# Reshaping a minibinder for an acyl-CoA thioester hydrolase

A tyrosine on a β-strand of the Paracoccaceae acyl-CoA thioester hydrolase meets side chains from two helices of an 89-residue minibinder. Neighboring strands, helices and loops complete the site.

Target sequence: MTDRADAAPQGASGQAPGAGAPVFEAAPIRGPELVVPPEWIDYNGHMNVAYYTMAFDKGADHIFDEVLGIGEAYARDHRMGPYVVQQTLHYVGELLEGERFFIEMRLLDHDEKKLHLYMEMKRASDGSLRATTEQLVVNVDLERRRSTPYPDWALARIRALAEAQAGLPRPERAGASVGIRRKG

Starting binder: GISEYIKALFKFAVGDDDKELEKKLKEFVKLEEKIIKAFKKWKKNGKNEEDRKEFQKYRNEQNEIFMQLPPNLQWVFVKVLKEMEKELS

The predicted pose of the binder on its target:
Amino acid sequence: MTDRADAAPQGASGQAPGAGAPVFEAAPIRGPELVVPPEWIDYNGHMNVAYYTMAFDKGADHIFDEVLGIGEAYARDHRMGPYVVQQTLHYVGELLEGERFFIEMRLLDHDEKKLHLYMEMKRASDGSLRATTEQLVVNVDLERRRSTPYPDWALARIRALAEAQAGLPRPERAGASVGIRRKG
Amino acid sequence: GISEYIKALFKFAVGDDDKELEKKLKEFVKLEEKIIKAFKKWKKNGKNEEDRKEFQKYRNEQNEIFMQLPPNLQWVFVKVLKEMEKELS
């Protein structure tokens, strides 16, 4: 049973620049538990397409803001921010109103300006996979409206995460193409 | 309330001269305002089915706009949606 009284995140902190590089675990980064609220549900009783994107984005907030330090505070303080230039979504199973879920994030690749992320949405009650997304995220200079390299402190965190996760098996659904699955 | 960060993302994605996308964003925002208002009414009035159908109607209209957007703009519109819900709740 996880000790919830500490409430402290596992792994790296998203603290101010100048801190030493964080130590990451060899595991996906897990976001907080969230609940599917009524406003995400369409008239058919299913999550609206926009809200799968919303759920992944909300689930990743802690990771970007607190763990990597390249989220909303970064945009305010450094005038740079994450911009998703490519995204794919795969729907595996449904999530219903009132169910709890969490996001797990993998960093599959990176360079000085870009992150290749793979995320899974899992139902909290049983850990079952509900959806996946892959995203190509670019660091944008918000003043110049151009892609720009991460600051050295951010790139150090990104590299540390990449190194920690390097030994994990490639996610089975990463790079999955759309297509008709034929029996044969 | 749309933050300066989100305004910058929109300009990065669209540039300065796409009046049709600006119109879609305005319509999207107006629908979100209606949804928030209708959702609050639903909660206040005991979560009845008639009030629930009202915010679902606006959500369906908003989804029609969303589905017409290219994928990178869909993400930007989700950021707008998320910010408005935070600022208005």

All structures and outcomes here come from computational predictions of the interface, not from measurements. Each mutant is compared with its parent, the best design so far. Substituted residues belong to the binder, and the residues they touch, including that tyrosine, Tyr83, belong to the target.

## Mutant 1

Leu9Trp enlarges a helix 1 contact with Tyr83, while Leu81Ile reshapes a helix 4 contact with Tyr51 and Met54. The pair appears to impair predicted binding. Ile81 keeps its partners and Trp9 adds Gly81, Pro82, Val140 and Leu142, but binder Tyr5 loses its hydrogen bond to the Pro82 backbone. The indole may crowd its neighbors.

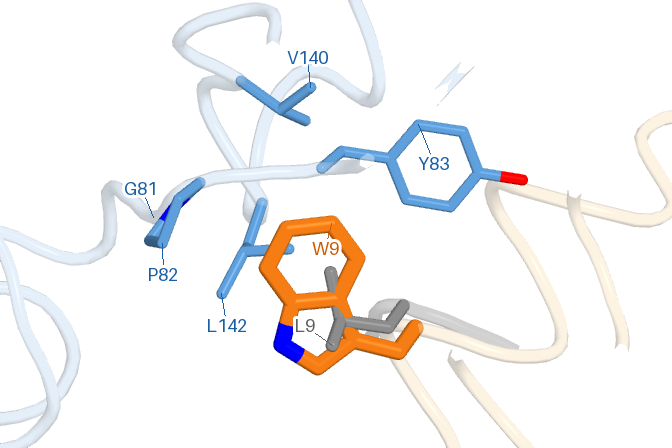
Leu9Trp, with the old side chain gray, the new one orange, and target Gly81, Pro82, Tyr83, Val140 and Leu142 blue. These views use one predicted model apiece and draw its polar contacts as dashes; the text follows the consensus of the predictions, so the two can differ.

## Mutant 2

Val78Met and Lys82Trp alter helix 4, where valine touches Thr53 and Met54 and lysine forms salt bridges with Asp57 and Asp61. When introduced, they severely impair modelled binding. The binder cannot be placed reliably, though added bulk and lost charge pairing are plausible causes.

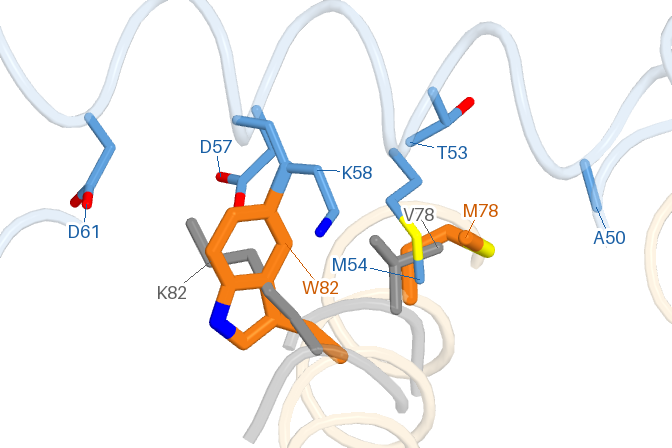
Val78Met and Lys82Trp beside target Thr53, Met54, Asp57 and Asp61.

## Mutant 3

Tyr5Ile, Phe12Gly and Arg59Val replace a ring against Pro82 and Leu142, another against Tyr83 and Val140, and a hydrogen-bond donor to Glu39 and Tyr51. Together, they appear to disfavor computed binding strongly. No dependable complex emerges, so the responsible loss is unclear.

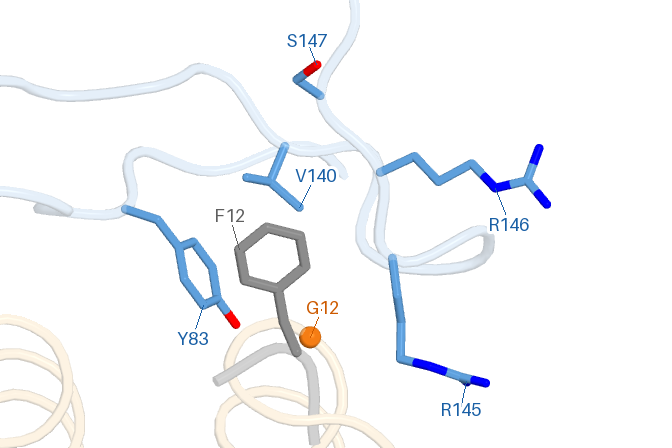
Phe12Gly beside target Tyr83, Val140 and Arg145.

## Mutant 4

Asn60Gln lengthens a helix 3 contact with Tyr43, and Val76Ile enlarges a helix 4 residue grazing Tyr83. With both applied, predicted binding is roughly maintained, and the parent stays. Gln60 still meets Tyr43, while Ile76 settles against Tyr83 without evident benefit.

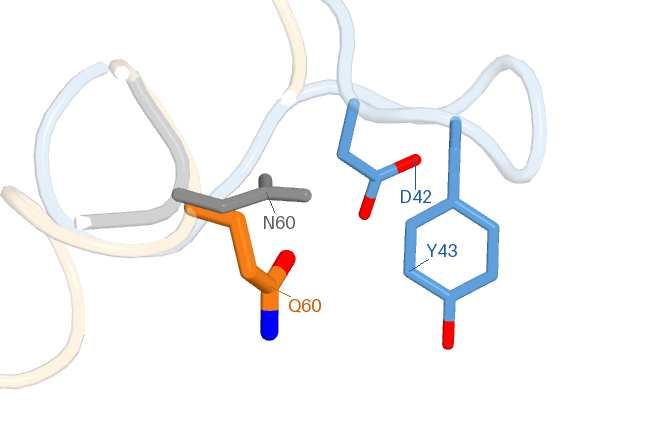
Asn60Gln beside target Asp42 and Tyr43.

## Mutant 5

Tyr5Met and Ala8Met change helix 1 residues touching Leu142, while Lys82Asn replaces the partner of Asp57 and Asp61. If these are engineered in, the target is expected to find the binder a much looser partner. Met8 reaches Glu143, but Met5 loses Gly81 and Pro82. Asn82 hydrogen-bonds to Asp57, probably a poor exchange for salt bridges.

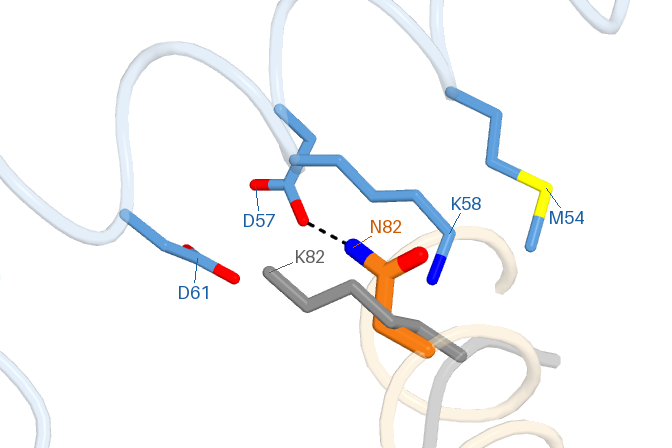
Lys82Asn beside target Met54, Asp57, Lys58 and Asp61.

## Mutant 6

Tyr5Leu, Glu32Phe and Asn63Gln alter residues that respectively hydrogen-bond to Pro82, graze Tyr51 and touch Asn48. They appear to impair modelled binding. Gln63 gains hydrogen bonds to Asn48 and Val49, Phe32 finds no lasting partner, and Leu5 loses Gly81 and Pro82. Position 5 may need tyrosine's reach and hydroxyl.

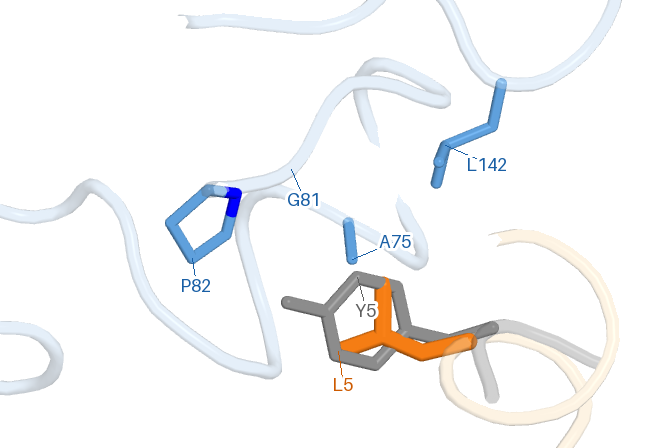
Tyr5Leu beside target Ala75, Gly81, Pro82 and Leu142.

## Mutant 7

Ala13Tyr enlarges a helix 1 contact with Tyr83, and Asn60Ile makes the Tyr43 contact nonpolar. Once introduced, they impair predicted binding. Both keep their partners, but binder Asn72 loses its hydrogen bond to Tyr83, perhaps disturbed by the added ring.

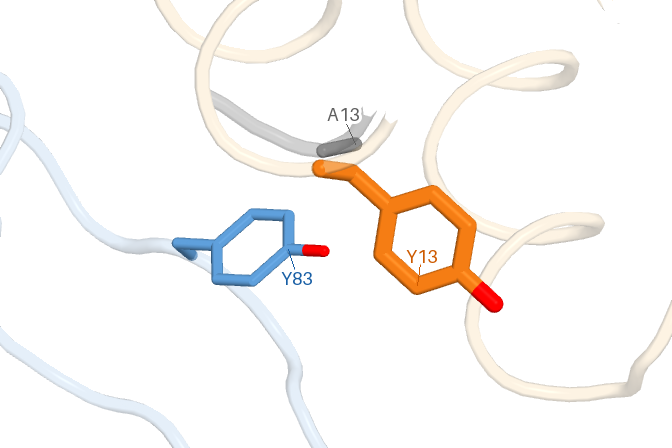
Ala13Tyr beside target Tyr83.

## Mutant 8

Pro71Thr and Trp75Ala change helix 4, where proline has no stable partner and tryptophan rests on Tyr83 and Val84. Taken together, they appear to favor computed binding, and this mutant becomes the parent.

Thr71 lies against Gln87 and makes backbone-mediated hydrogen bonds with it, while Ala75 retains Val84. Unlike proline, threonine has an amide hydrogen and a hydroxyl to donate, and removing the indole may let the helix sit closer. Neither substitution is tested alone.

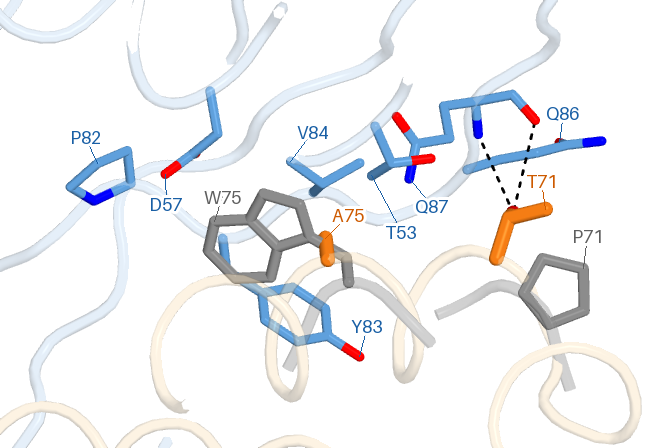
Pro71Thr and Trp75Ala beside target Tyr83, Val84 and Gln87.

## Mutant 9

Gln56Val replaces a helix 3 residue that touches Tyr43 and hydrogen-bonds to the Asp42 backbone; Val78Leu enlarges one against Thr53, Met54 and Asp57. With both applied, predicted binding is greatly reduced. Val56 merely touches Asp42, Leu78 loses Asp57, and binder Thr71 loses a bond to Gln87. Valine may be too short, and leucine may displace helix 4.

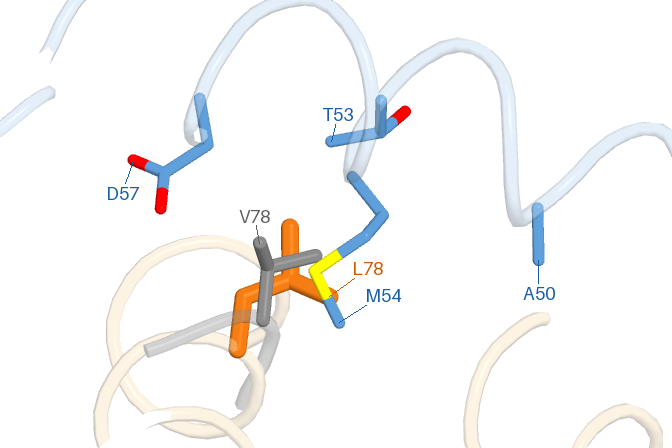
Val78Leu beside target Thr53, Met54 and Asp57.

## Mutant 10

Tyr5Met, Asn63Leu and Thr71His alter contacts with Ala75 and Leu142, with Asn48, and with Gln87, respectively. With these built in, the target is predicted to find a far looser partner. Leu63 keeps Asn48, but Met5 loses Leu142 and His71 retains only its backbone bond to Gln87. These separate losses may add up.

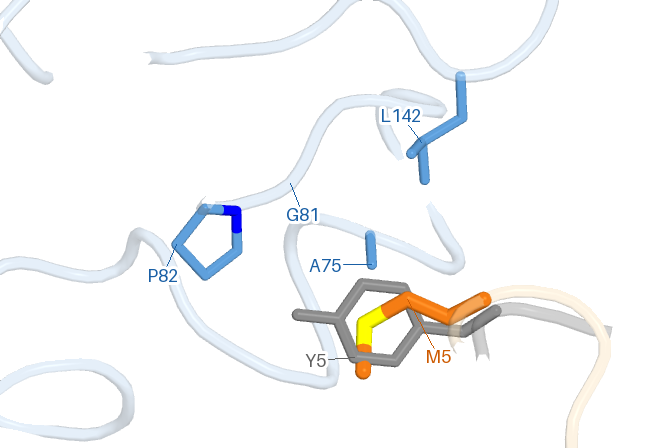
Tyr5Met beside target Ala75, Pro82 and Leu142.

## Mutant 11

Lys11Tyr, Asn72Phe and Leu88Asn replace a contact with Arg145, a hydrogen-bond partner of Tyr83 and a contact with Glu39. They appear to impair computed binding. Tyr11 keeps Arg145, Phe72 bonds to Tyr83 through its own backbone, and Asn88 disengages. Binder Thr71 loses its Gln87 bonds, suggesting that helix 4 shifts.

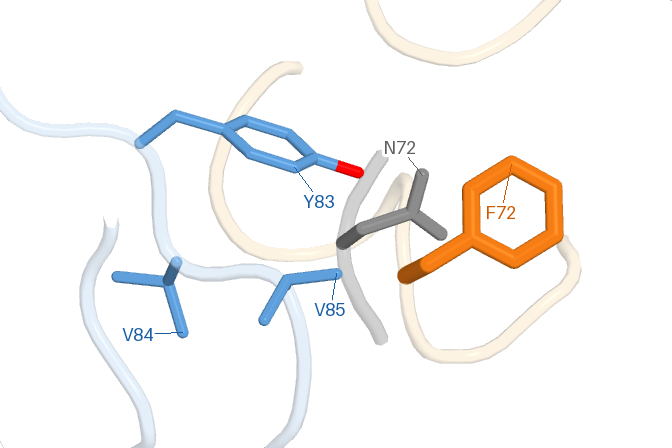
Asn72Phe beside target Tyr83, Val84 and Val85.

## Mutant 12

Asn63Ile changes the Asn48 contact, and Asn72Glu puts a charge on the residue meeting Tyr83 and Val85. When introduced, they sharply impair predicted binding. Ile63 adds Ala50 and Tyr51, but Glu72 touches Tyr83 without hydrogen bonding, and binder Thr71 loses its Gln87 bonds. Compact, neutral asparagine may fit this strand better.

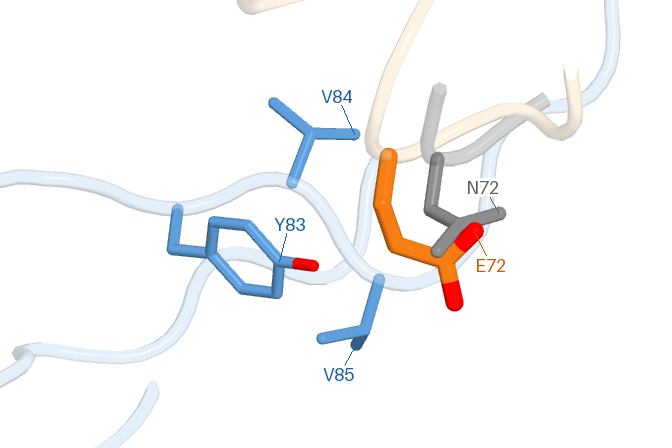
Asn72Glu beside target Tyr83, Val84 and Val85.

## Mutant 13

Phe12Ser removes a ring lying on Tyr83, Val140, Arg145 and Arg146, while Gly15Asp changes a loop residue grazing Arg145. As a pair, they appear to disfavor modelled binding strongly. Ser12 only brushes Val140 and Arg145, and Asp15 finds no steady partner. Lost hydrophobic coverage is a likely cause.

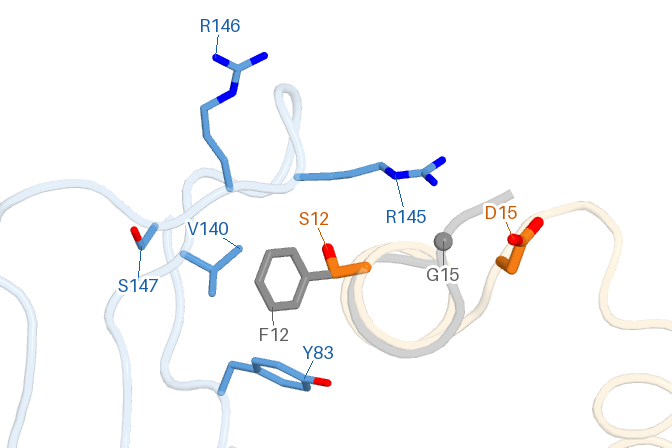
Phe12Ser and Gly15Asp beside target Tyr83, Val140 and Arg145.

## Mutant 14

Gln56Thr shortens the residue against Asp42 and Tyr43, and Thr71Phe replaces the partner of Gln87. With both applied, expected binding is much reduced. Thr56 keeps its neighbors but loses the Asp42 hydrogen bond, and Phe71 scarcely meets Gln87. The missing polar contacts probably matter.

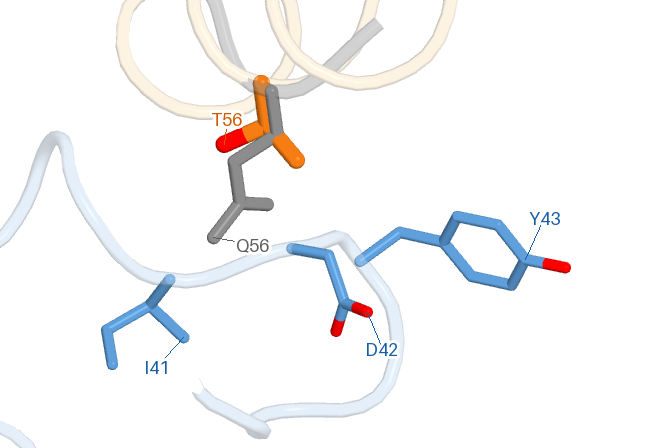
Gln56Thr beside target Ile41, Asp42 and Tyr43.

## Mutant 15

Ala75Lys lengthens the Val84 contact, while Glu85His replaces a residue engaging Trp40, Met54 and Lys58. If both are engineered in, the target is predicted to find a much looser partner. Lys75 gains a salt bridge with Asp57, but His85 disengages and binder Thr71 loses its Gln87 bonds. Like tryptophan, lysine at 75 may hold the helix away.

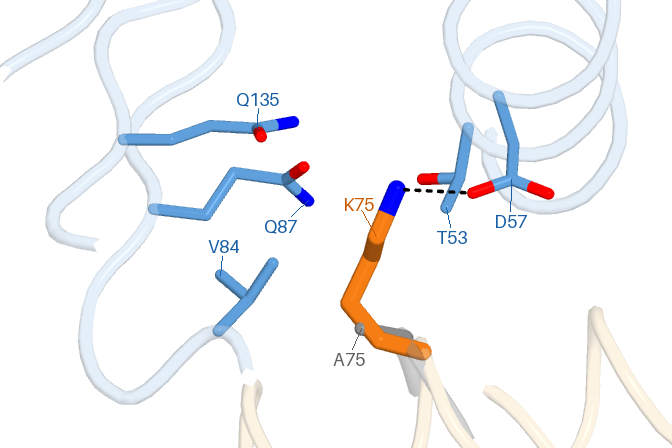
Ala75Lys beside target Asp57, Val84 and Gln87.

## Mutant 16

Phe12Ile, Gln56Tyr and Met67Val alter contacts with the Tyr83 and Val140 patch, with Asp42 and Tyr43, and with Val49. They appear to improve predicted binding, and all are kept.

Ile12 still covers Tyr83, Val140 and Arg145, Tyr56 trades the Asp42 hydrogen bond for packing along Ile41, Asp42 and Tyr43, and Val67 only skims Val49. Binder Tyr5 also regains Gly81 and Pro82. Broader loop coverage by Tyr56 may help, but its contribution is not isolated.

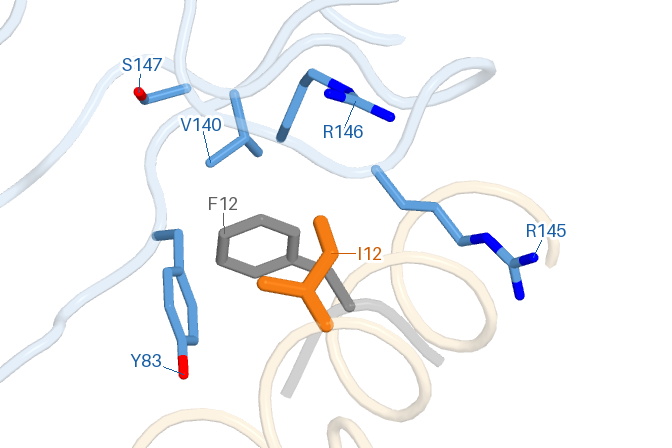
Phe12Ile beside target Tyr83, Val140 and Arg145.

## The resulting design

The best design carries Phe12Ile, Gln56Tyr, Met67Val, Pro71Thr and Trp75Ala. Its interface is confidently modelled, and its predicted binding is far better than the starting binder's.

Final binder: GISEYIKALFKIAVGDDDKELEKKLKEFVKLEEKIIKAFKKWKKNGKNEEDRKEFYKYRNEQNEIFVQLPTNLQAVFVKVLKEMEKELS

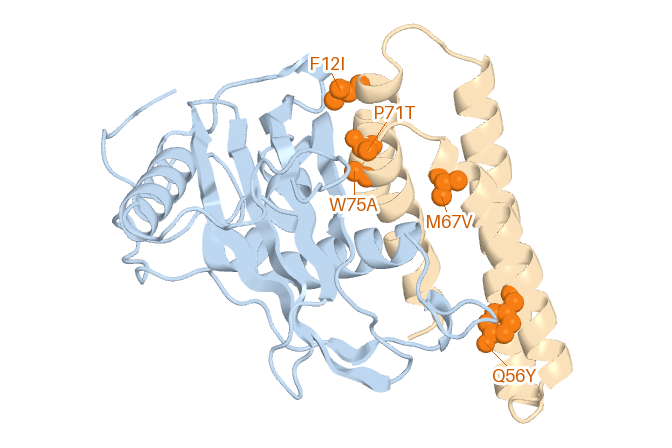
The final complex, with the target pale blue, the binder pale orange and the substituted side chains as orange spheres.

## What this target wants

Because substitutions come in groups, these preferences are inferences. Around target Tyr83, the predictions favor binder Tyr5 reaching the Pro82 backbone, a substantial hydrophobic residue at 12, and Asn72 as a hydrogen-bond partner. Binder Thr71 with a small residue at 75 suits the strand bearing Val84 and Gln87.

Elsewhere, they favor a long or aromatic residue at binder position 56 against the Asp42 loop, compact Val78 against Thr53 and Met54, and positive Lys82 beside Asp57 and Asp61. Binder Arg59 and Asn63 remain as partners of Tyr51 and Asn48.

The predictions disfavor extra bulk at binder positions 9, 13, 75 and 78, tiny residues at 12, short branched ones at 56, and new contacts gained at the expense of hydrogen bonds to target Pro82, Tyr83 or Gln87.